# Mutating a minibinder against PilZ

The target was the pilus assembly protein PilZ from Rhizobium sp. Root1220.

Target sequence: MEARQTPRRRTFIGGKILLNGGASVFDCTVKDLSTGGARLSLDGALAVPSEFELLLSDGRMFHCAVKWRRLNTLGVSTLPKEGS

Starting binder: SKLSKEEIRKIAREQFKMVLEGKSKFSEKEIEEIAEEVANNLINVGEDDARLGIYFVYKAMKGKGLPKSANKFFKKHPKIKRIYDRVMRKALQ

Computed backbone of the complex, before any changes:
């Protein structure tokens, strides 16, 4: 039996981190995207709030929680928003 | 949750030092002083607001403006607004 899983895909898609109220504060690039997580590259990663909305340039939107921080990189959990 | 002063200072210092990787109007000594000042004014602030305060001052060090949504934050944290304005003025000299 073969189970197919979508591997983490390197995408380099632009994104915006949105805070409560929908205001964009941080621009980022999605380096990897999987069904439950993402790795984001951005200026100011240490200063990103622990939970936020992520809007991709292709229109997809996710609820995100920070799992770990590097100087220029965030690892986040992702949950697609309604309709994504 | 809330970050300790020392945690805020360390985060601010690490974030602000990234300004030194390019052309910078700020010395390492000035970065340490600004990080201490930011930490003093973000004690007892919730963690997410403390991180946003650090971010806004970091953007000022790079001479970069903020979205209009930052106005609400600065009304809540006027001391951080004063730091932001001072740092921005130096960055744009």
């Amino acid at each position: 039996m073969e189970a197919r899983q979508t591997p983490r895909r390197r995408t380099f898609i632009g994104g915006k981190i949105l805070l409560n109220g929908g205001a964009s504060v941080f621009d980022c690039t999605v380096k990897d995207l999987s069904t439950g997580g993402a790795r984001l590259s951005l200026d100011g990663a240490l200063a990103v709030p622990s939970e936020f909305e992520l809007l991709l340039s292709d229109g997809r939107m996710f609820h995100c929680a920070v799992k770990w921080r590097r100087l220029n990189t965030l690892g986040v959990s992702t949950l697609p928003k309604e309709g994504s | 949750s809330k970050l300790s002063k020392e945690e805020i200072r360390k985060i601010a210092r690490e974030q602000f030092k990234m300004v030194l990787e390019g052309k910078s109007k700020f010395s390492e000594k000035e970065i340490e002083e600004i990080a201490e000042e930011v930490a003093n004014n973000l004690i007892n602030v919730g963690e997410d607001d403390a991180r946003l305060g650090i971010y806004f001052v970091y953007k000022a060090m790079k001479g970069k403006g903020l979205p209009k949504s930052a106005n609400k934050f600065f009304k809540k944290h006027p001391k951080i607004k004063r730091i932001y304005d001072r740092v921005m003025r130096k960055a744009l000299q």

All structures and binding effects described here were computed, not measured in the laboratory.

## Helix 1 and the target's Leu71

Round 1 made p.Met18Gln + p.Lys59Arg + p.Ser69Ala in the binder. Met18 had packed against target Leu71, Lys59 had no steady partner, and Ser69 grazed target Ala23, Ser24 and Val25. Incorporating these mutations was predicted to boost affinity, and the variant became the current lead. Gln18 kept the packing and hydrogen-bonded to target Asn72, a plausible but unisolated benefit; Arg59 and Ala69 contributed little contact.

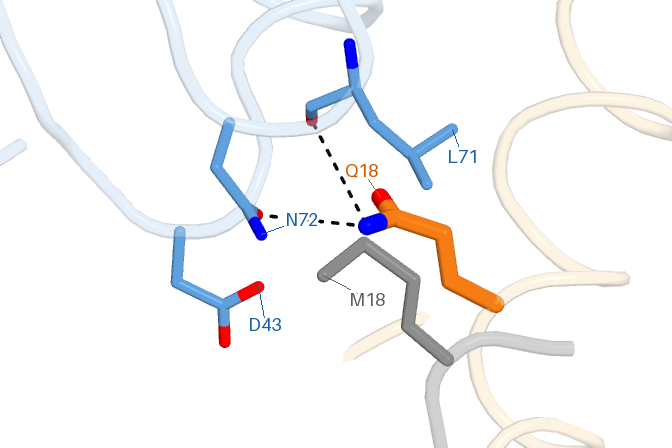
Binder p.Met18Gln near target Leu71 and Asn72, with the old side chain gray, the new orange and the target blue. Each close-up shows one of several predicted models, with close polar atoms joined by dashes; a bond that most other predictions lack is treated as absent in the text.

## Helix 3 along the target's 43–50 loop

Round 2 tried p.Glu47Arg + p.Arg51Lys + p.Tyr55Trp. Glu47 had brushed target Ser50, and Tyr55 lay against target Val25, Phe26, Gly44 and Ala47. Arg51 hydrogen-bonded to the target's Leu46 backbone and packed on its Ala47 and Val48, near the like-charged Arg69. Calculations indicated that the combination strongly disfavored complex formation. No reliable pose emerged; perhaps lysine could not replace arginine's broad hydrogen-bonding group, or tryptophan was too bulky.

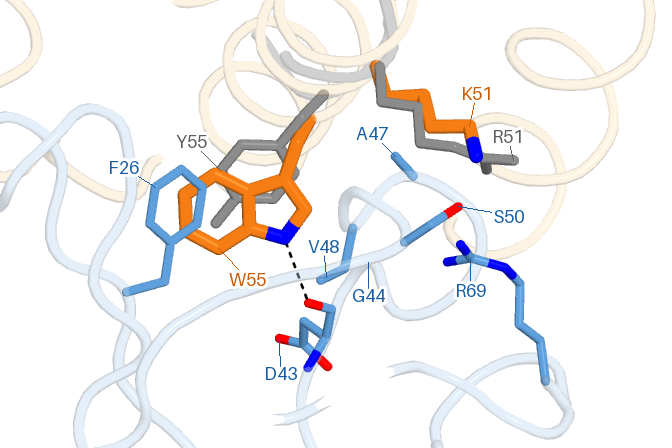
p.Tyr55Trp + p.Arg51Lys near target Phe26, Ala47 and Val48.

Round 3, p.Gln18Ile + p.Arg51Phe + p.Lys62Ile, replaced the binder's partners for the target's Asn72, Leu46 backbone and Asp43, the last a salt bridge. Relative to the current lead, the modelled interaction was far weaker. Placement became uncertain, possibly because none of these hydrophobic side chains could make the polar bonds.

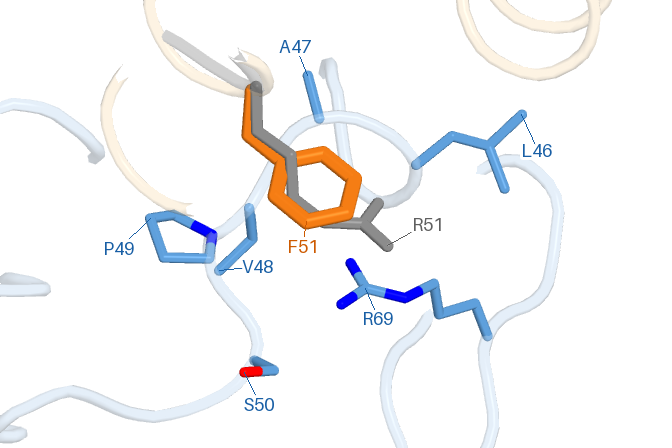
p.Arg51Phe, overlaid on the earlier pose, near target Leu46 and Arg69.

Round 4 combined p.Glu47Ser + p.Arg51Gln + p.Tyr58Asn, altering the residues beside target Ser50 and Leu46, plus a tyrosine that packed on and hydrogen-bonded to target Asp43. This variant's predicted binding was much weaker, with no dependable pose. The replacements were polar but shorter, and may have lacked reach.

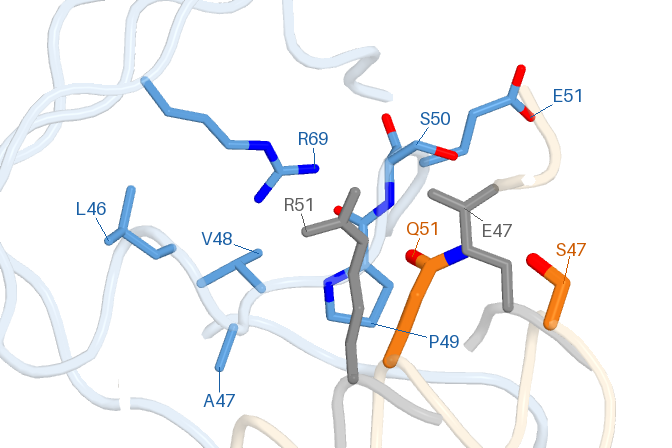
p.Arg51Gln + p.Glu47Ser, overlaid on the earlier pose, near target Leu46 and Ser50.

Round 5 introduced p.Glu14Tyr + p.Glu47Tyr + p.Phe56Ser. Glu14 had rested on target Leu46, Glu47 skimmed target Ser50, and Phe56 met target Val25. Afterwards, the binder showed a large loss in computed affinity. It could not be placed confidently, so the cause was unclear, though this time Arg51 was intact.

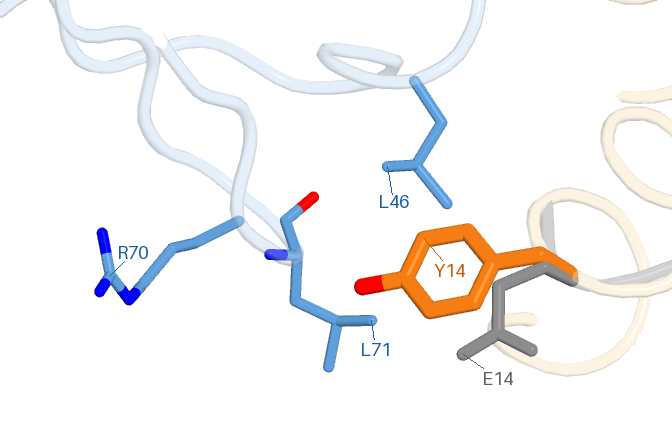
p.Glu14Tyr, overlaid on the earlier pose, near target Leu46 and Leu71.

Round 6 made p.Gln18Leu + p.Glu47Trp + p.Arg51Gln, at positions facing target Leu71 and Asn72, Ser50, and Leu46 through Val48, respectively. Incorporating them was predicted to reduce affinity sharply. The pose was again unresolved, as with every Arg51 replacement, although each of those had accompanying mutations.

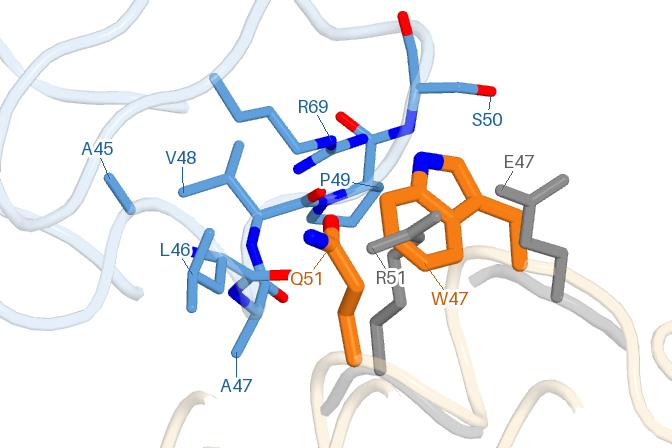
p.Arg51Gln + p.Glu47Trp, overlaid on the earlier pose, near target Leu46 and Ser50.

Round 7, p.Glu14Ala + p.Glu47Tyr + p.Lys62Ile, changed the side chains meeting target Leu46, Ser50 and Asp43. The calculations strongly disfavored this complex and gave no trustworthy pose. Losing the salt bridge may have mattered. Every variant lacking Glu47 had also fared badly, which its faint contact did not explain.

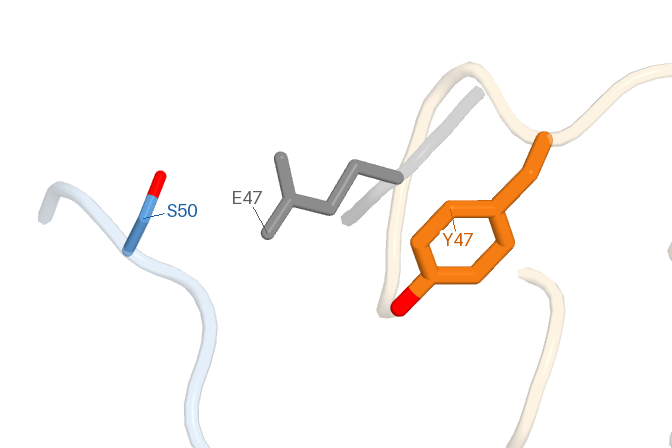
p.Glu47Tyr, overlaid on the earlier pose, near target Ser50.

Round 8 tried p.Val45Ala + p.Tyr55Gln + p.Gly65Lys. Loop residues Val45 and Gly65 had no steady target contact, while Tyr55 spanned target Val25, Phe26, Gly44 and Ala47. Relative to the current lead, the predicted interaction was stronger, and this variant took its place.

Gln55 still packed on target Phe26 and Ala47, and now hydrogen-bonded to the target backbone at Gly44 and Ala47. Binder Leu52, Ile54 and Tyr58 gained packing on target Pro49, Ala47 and Gly44, respectively. The slimmer amide probably satisfied exposed backbone groups and let the helix settle, although the loop mutations could have helped indirectly.

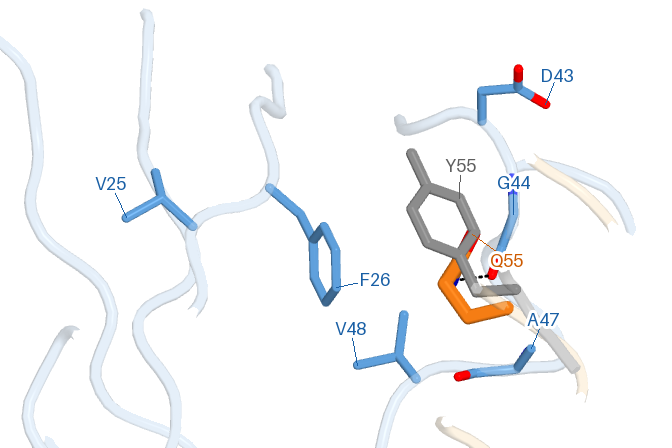
p.Tyr55Gln among target Phe26, Gly44 and Ala47.

## The flanks and middle of the interface

Round 9 combined p.Glu6Lys + p.Glu14Lys + p.Ala69Ser. Glu6 had no steady partner, Glu14 packed on target Leu46, and Ala69 on target Ala23 and Ser24. The variant's computed binding was on par with the current lead, which was retained. Lys14 additionally reached target Leu71 and Ser69 hydrogen-bonded to target Ser24, but such peripheral contacts apparently added little.

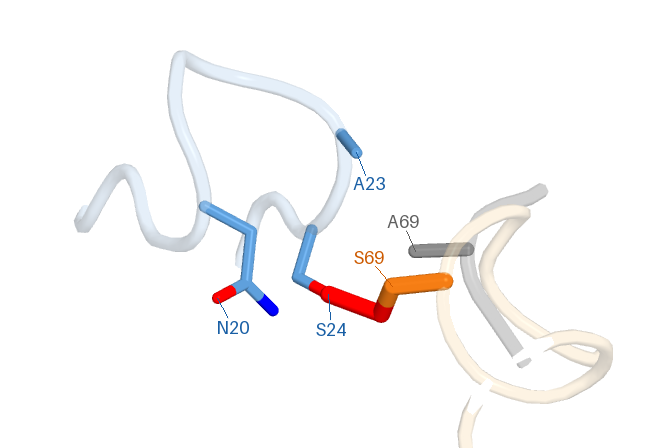
p.Ala69Ser beside target Ala23 and Ser24.

Round 10 made p.Gln55Leu + p.Ala69Ser + p.Arg82Lys. Gln55 had bonded to the target's loop backbone, Ala69 touched target Ala23 and Ser24, and Arg82 lacked steady contact. After these mutations, predicted affinity fell. Ser69 bonded to the target's Ala23 backbone, but Leu55 could only pack, and binder Ile11 and Leu52 lost contacts. The missing amide was the likeliest cause.

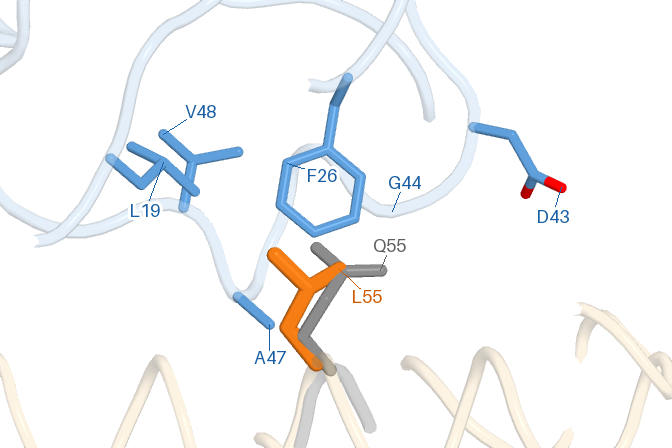
p.Gln55Leu among target Phe26, Gly44 and Ala47.

Round 11 tried p.Ile43Lys + p.Gln55Leu + p.Val57Ile; only Gln55 had engaged the target, at Phe26, Gly44 and Ala47. Incorporating the set was predicted to reduce affinity. Binder Pro67 gained packing on target Ser24, but the same hydrogen bonds and packing vanished as before. Recurrence with different companions implicated leucine at 55.

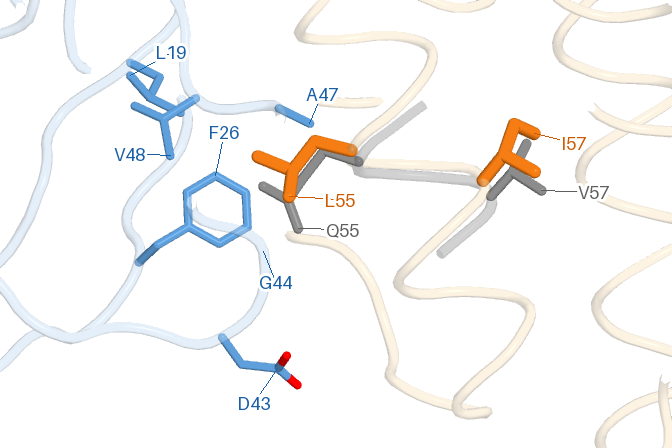
p.Gln55Leu + p.Val57Ile near target Phe26, Gly44 and Ala47.

Round 12 introduced p.Leu52Arg + p.Arg59Lys + p.Pro67Glu. Leu52 had nestled against target Leu19, Phe26 and Pro49, Arg59 by now packed on target Phe26, and Pro67 grazed target Ser24 and Val25. Calculations indicated that complex formation was heavily disfavored. No convincing pose remained, plausibly because a charge had entered a hydrophobic patch.

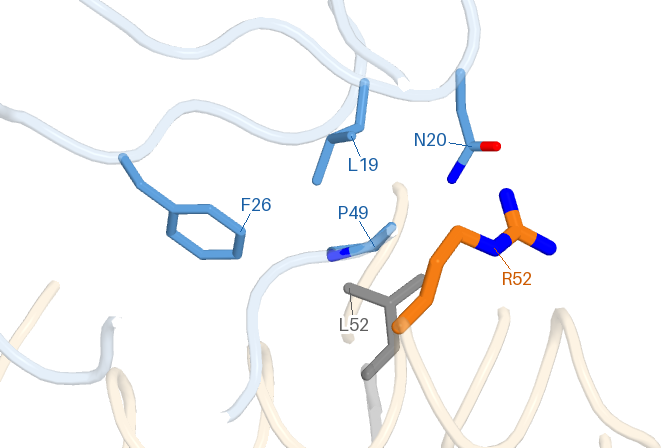
p.Leu52Arg, overlaid on the earlier pose, near target Leu19, Phe26 and Pro49.

Round 13, p.Gln55Tyr + p.Arg59Gln + p.Ala69Ser, changed both the glutamine and arginine touching target Phe26, and the alanine beside target Ala23. Relative to the current lead, the modelled interaction was much weaker. Tyr55 packed without the backbone bonds, Gln59 left Phe26, and binder Asp48 lost a hydrogen bond to target Ser50. Since Ser69 had been tolerated in round 9, the other mutations seemed responsible.

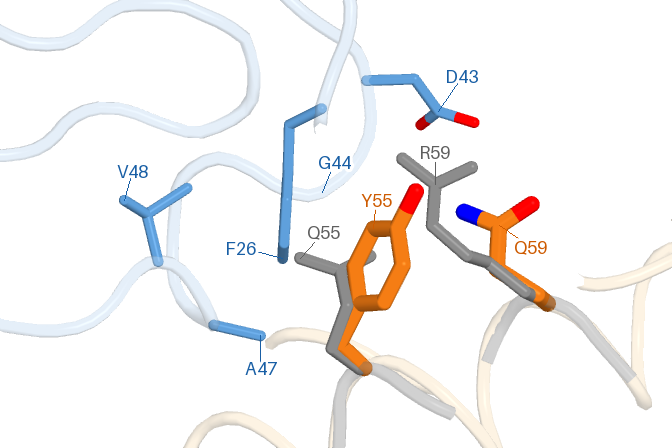
p.Gln55Tyr + p.Arg59Gln near target Phe26 and Asp43.

Round 14 combined p.Glu14Arg + p.Tyr58Leu + p.Ala69Ser. Glu14 had contacted target Leu46, Tyr58 target Asp43 and Gly44, and Ala69 target Ala23 and Ser24. This variant's predicted binding roughly matched the current lead, which stayed. Arg14 kept its packing, but Leu58 lost the hydrogen bond and scarcely touched the target, and binder Leu52 and Gln55 shed some packing. New hydrogen bonds from binder Gln15 and Ser69 may have compensated.

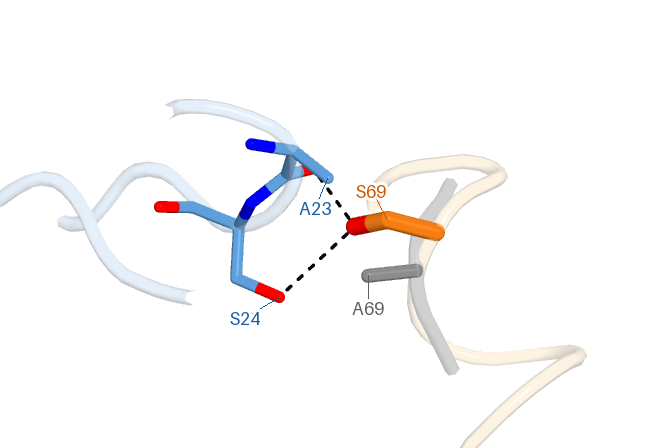
p.Ala69Ser next to target Ala23 and Ser24.

## Around the target's Phe26 and Asp43

Round 15 made p.Ile11Thr + p.Glu21Asp + p.Arg59Glu. Ile11 had packed on target Leu46 and Arg59 on target Phe26; Glu21 had no steady partner. Afterwards, computed affinity dropped steeply. Thr11 and Glu59 kept those contacts, but binder Leu52 left target Phe26, Gln55 lost its bond to target Gly44, and the salt bridge between binder Lys64 and target Asp43 broke. A negative charge near that aspartate was plausibly repulsive.

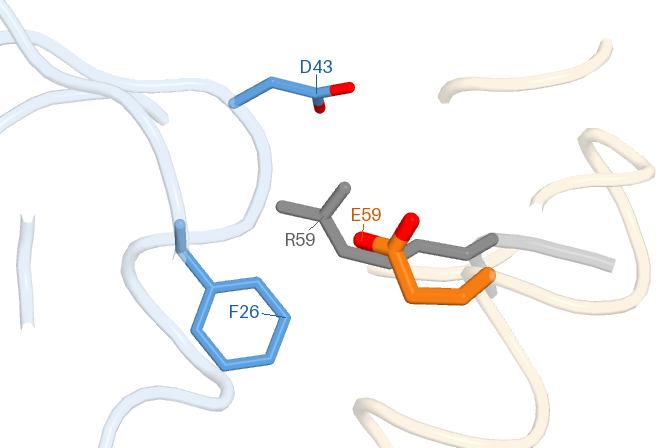
p.Arg59Glu near target Phe26 and Asp43.

Round 16 tried p.Asp48Leu + p.Leu52Phe + p.Gln55Ser. Asp48 had packed on target Pro49 and hydrogen-bonded to target Ser50, Leu52 occupied the hydrophobic patch, and Gln55 held the loop backbone. Incorporating these was predicted to reduce affinity greatly, leaving no credible pose. Leucine could not supply aspartate's bonds, phenylalanine may have crowded the patch, and serine was probably too short.

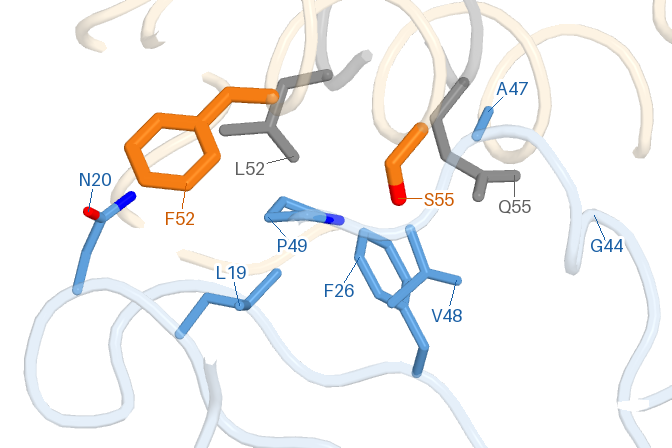
p.Leu52Phe + p.Gln55Ser, overlaid on the earlier pose, near target Leu19, Phe26 and Ala47.

Round 17 introduced p.Leu52Asn + p.Phe56Glu + p.Ala69Thr. Leu52 had met target Leu19, Phe26 and Pro49, Phe56 now just brushed target Phe26, and Ala69 lay on target Ala23 and Ser24. The calculations strongly disfavored association. The binder found no well-defined position, perhaps because polar groups now faced a nonpolar surface.

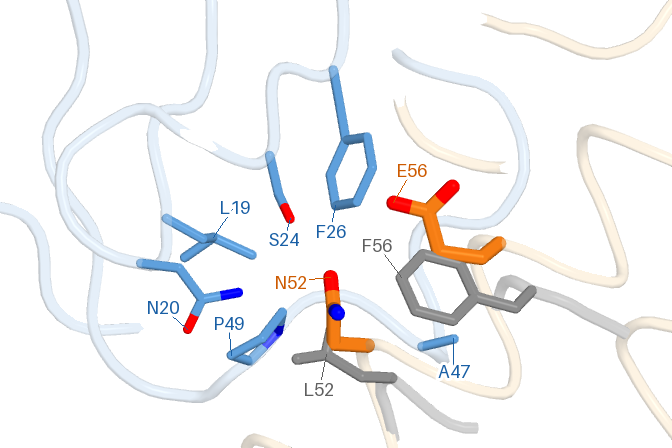
p.Leu52Asn + p.Phe56Glu near target Leu19, Phe26 and Pro49.

Round 18 made p.Glu21Phe + p.Arg59Leu + p.Lys64Leu. Glu21 lacked steady contact, Arg59 lay on target Phe26, and Lys64 paired with target Asp43. Relative to the current lead, the predicted interaction was far weaker. The pose shifted, no new side chain held the target, and binder Leu52, Gln55 and Tyr58 lost contacts. Removing positive charge near Asp43 may have loosened this end.

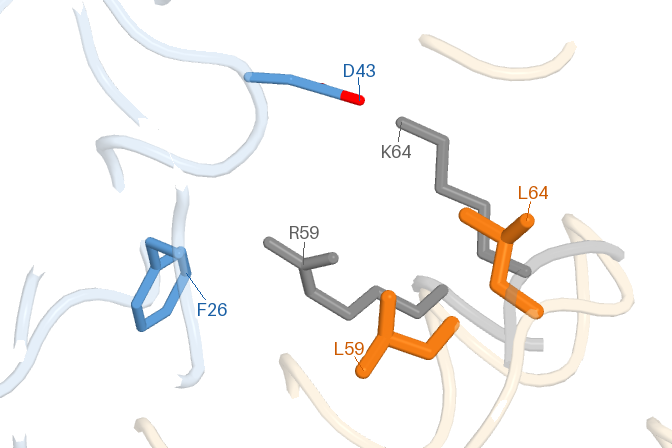
p.Arg59Leu + p.Lys64Leu near target Phe26 and Asp43.

## The assembled interface

The best design came from round 8 and carried p.Met18Gln + p.Val45Ala + p.Tyr55Gln + p.Lys59Arg + p.Gly65Lys + p.Ser69Ala. Its predicted binding was far better than the start's, with a confidently modelled interface.

Final binder: SKLSKEEIRKIAREQFKQVLEGKSKFSEKEIEEIAEEVANNLINAGEDDARLGIQFVYRAMKGKKLPKAANKFFKKHPKIKRIYDRVMRKALQ

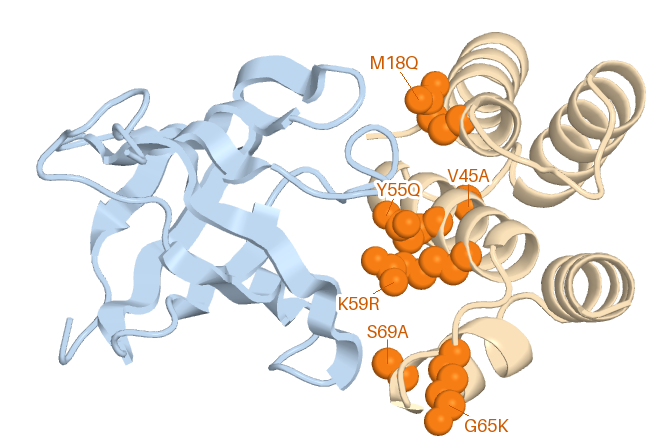
The final complex, with the target pale blue, the binder pale orange and the changed side chains as orange spheres.

The predictions favored a binder that hydrogen-bonded along the target's loop: Gln55 to the Gly44 and Ala47 backbone, Arg51 and Gln15 to the Leu46 backbone, and Asp48 to Ser50. They favored a medium-sized aliphatic residue, binder Leu52, against target Leu19, Phe26 and Pro49, with binder Arg59 also on Phe26. Binder Lys62 and Lys64 supplied positive charge for target Asp43, while Ile11 and Gln18 covered target Leu46 and Leu71.

There was some latitude on the binder, with long charged side chains at 14, leucine at 58 and serine at 69. Though always based on combined mutations, the predictions argued against replacing binder Glu47, Arg51 or Arg59, putting polar or bulky residues at 52, exchanging Gln55 for a hydrophobic or short side chain, or stripping positive charge from around the target's Asp43.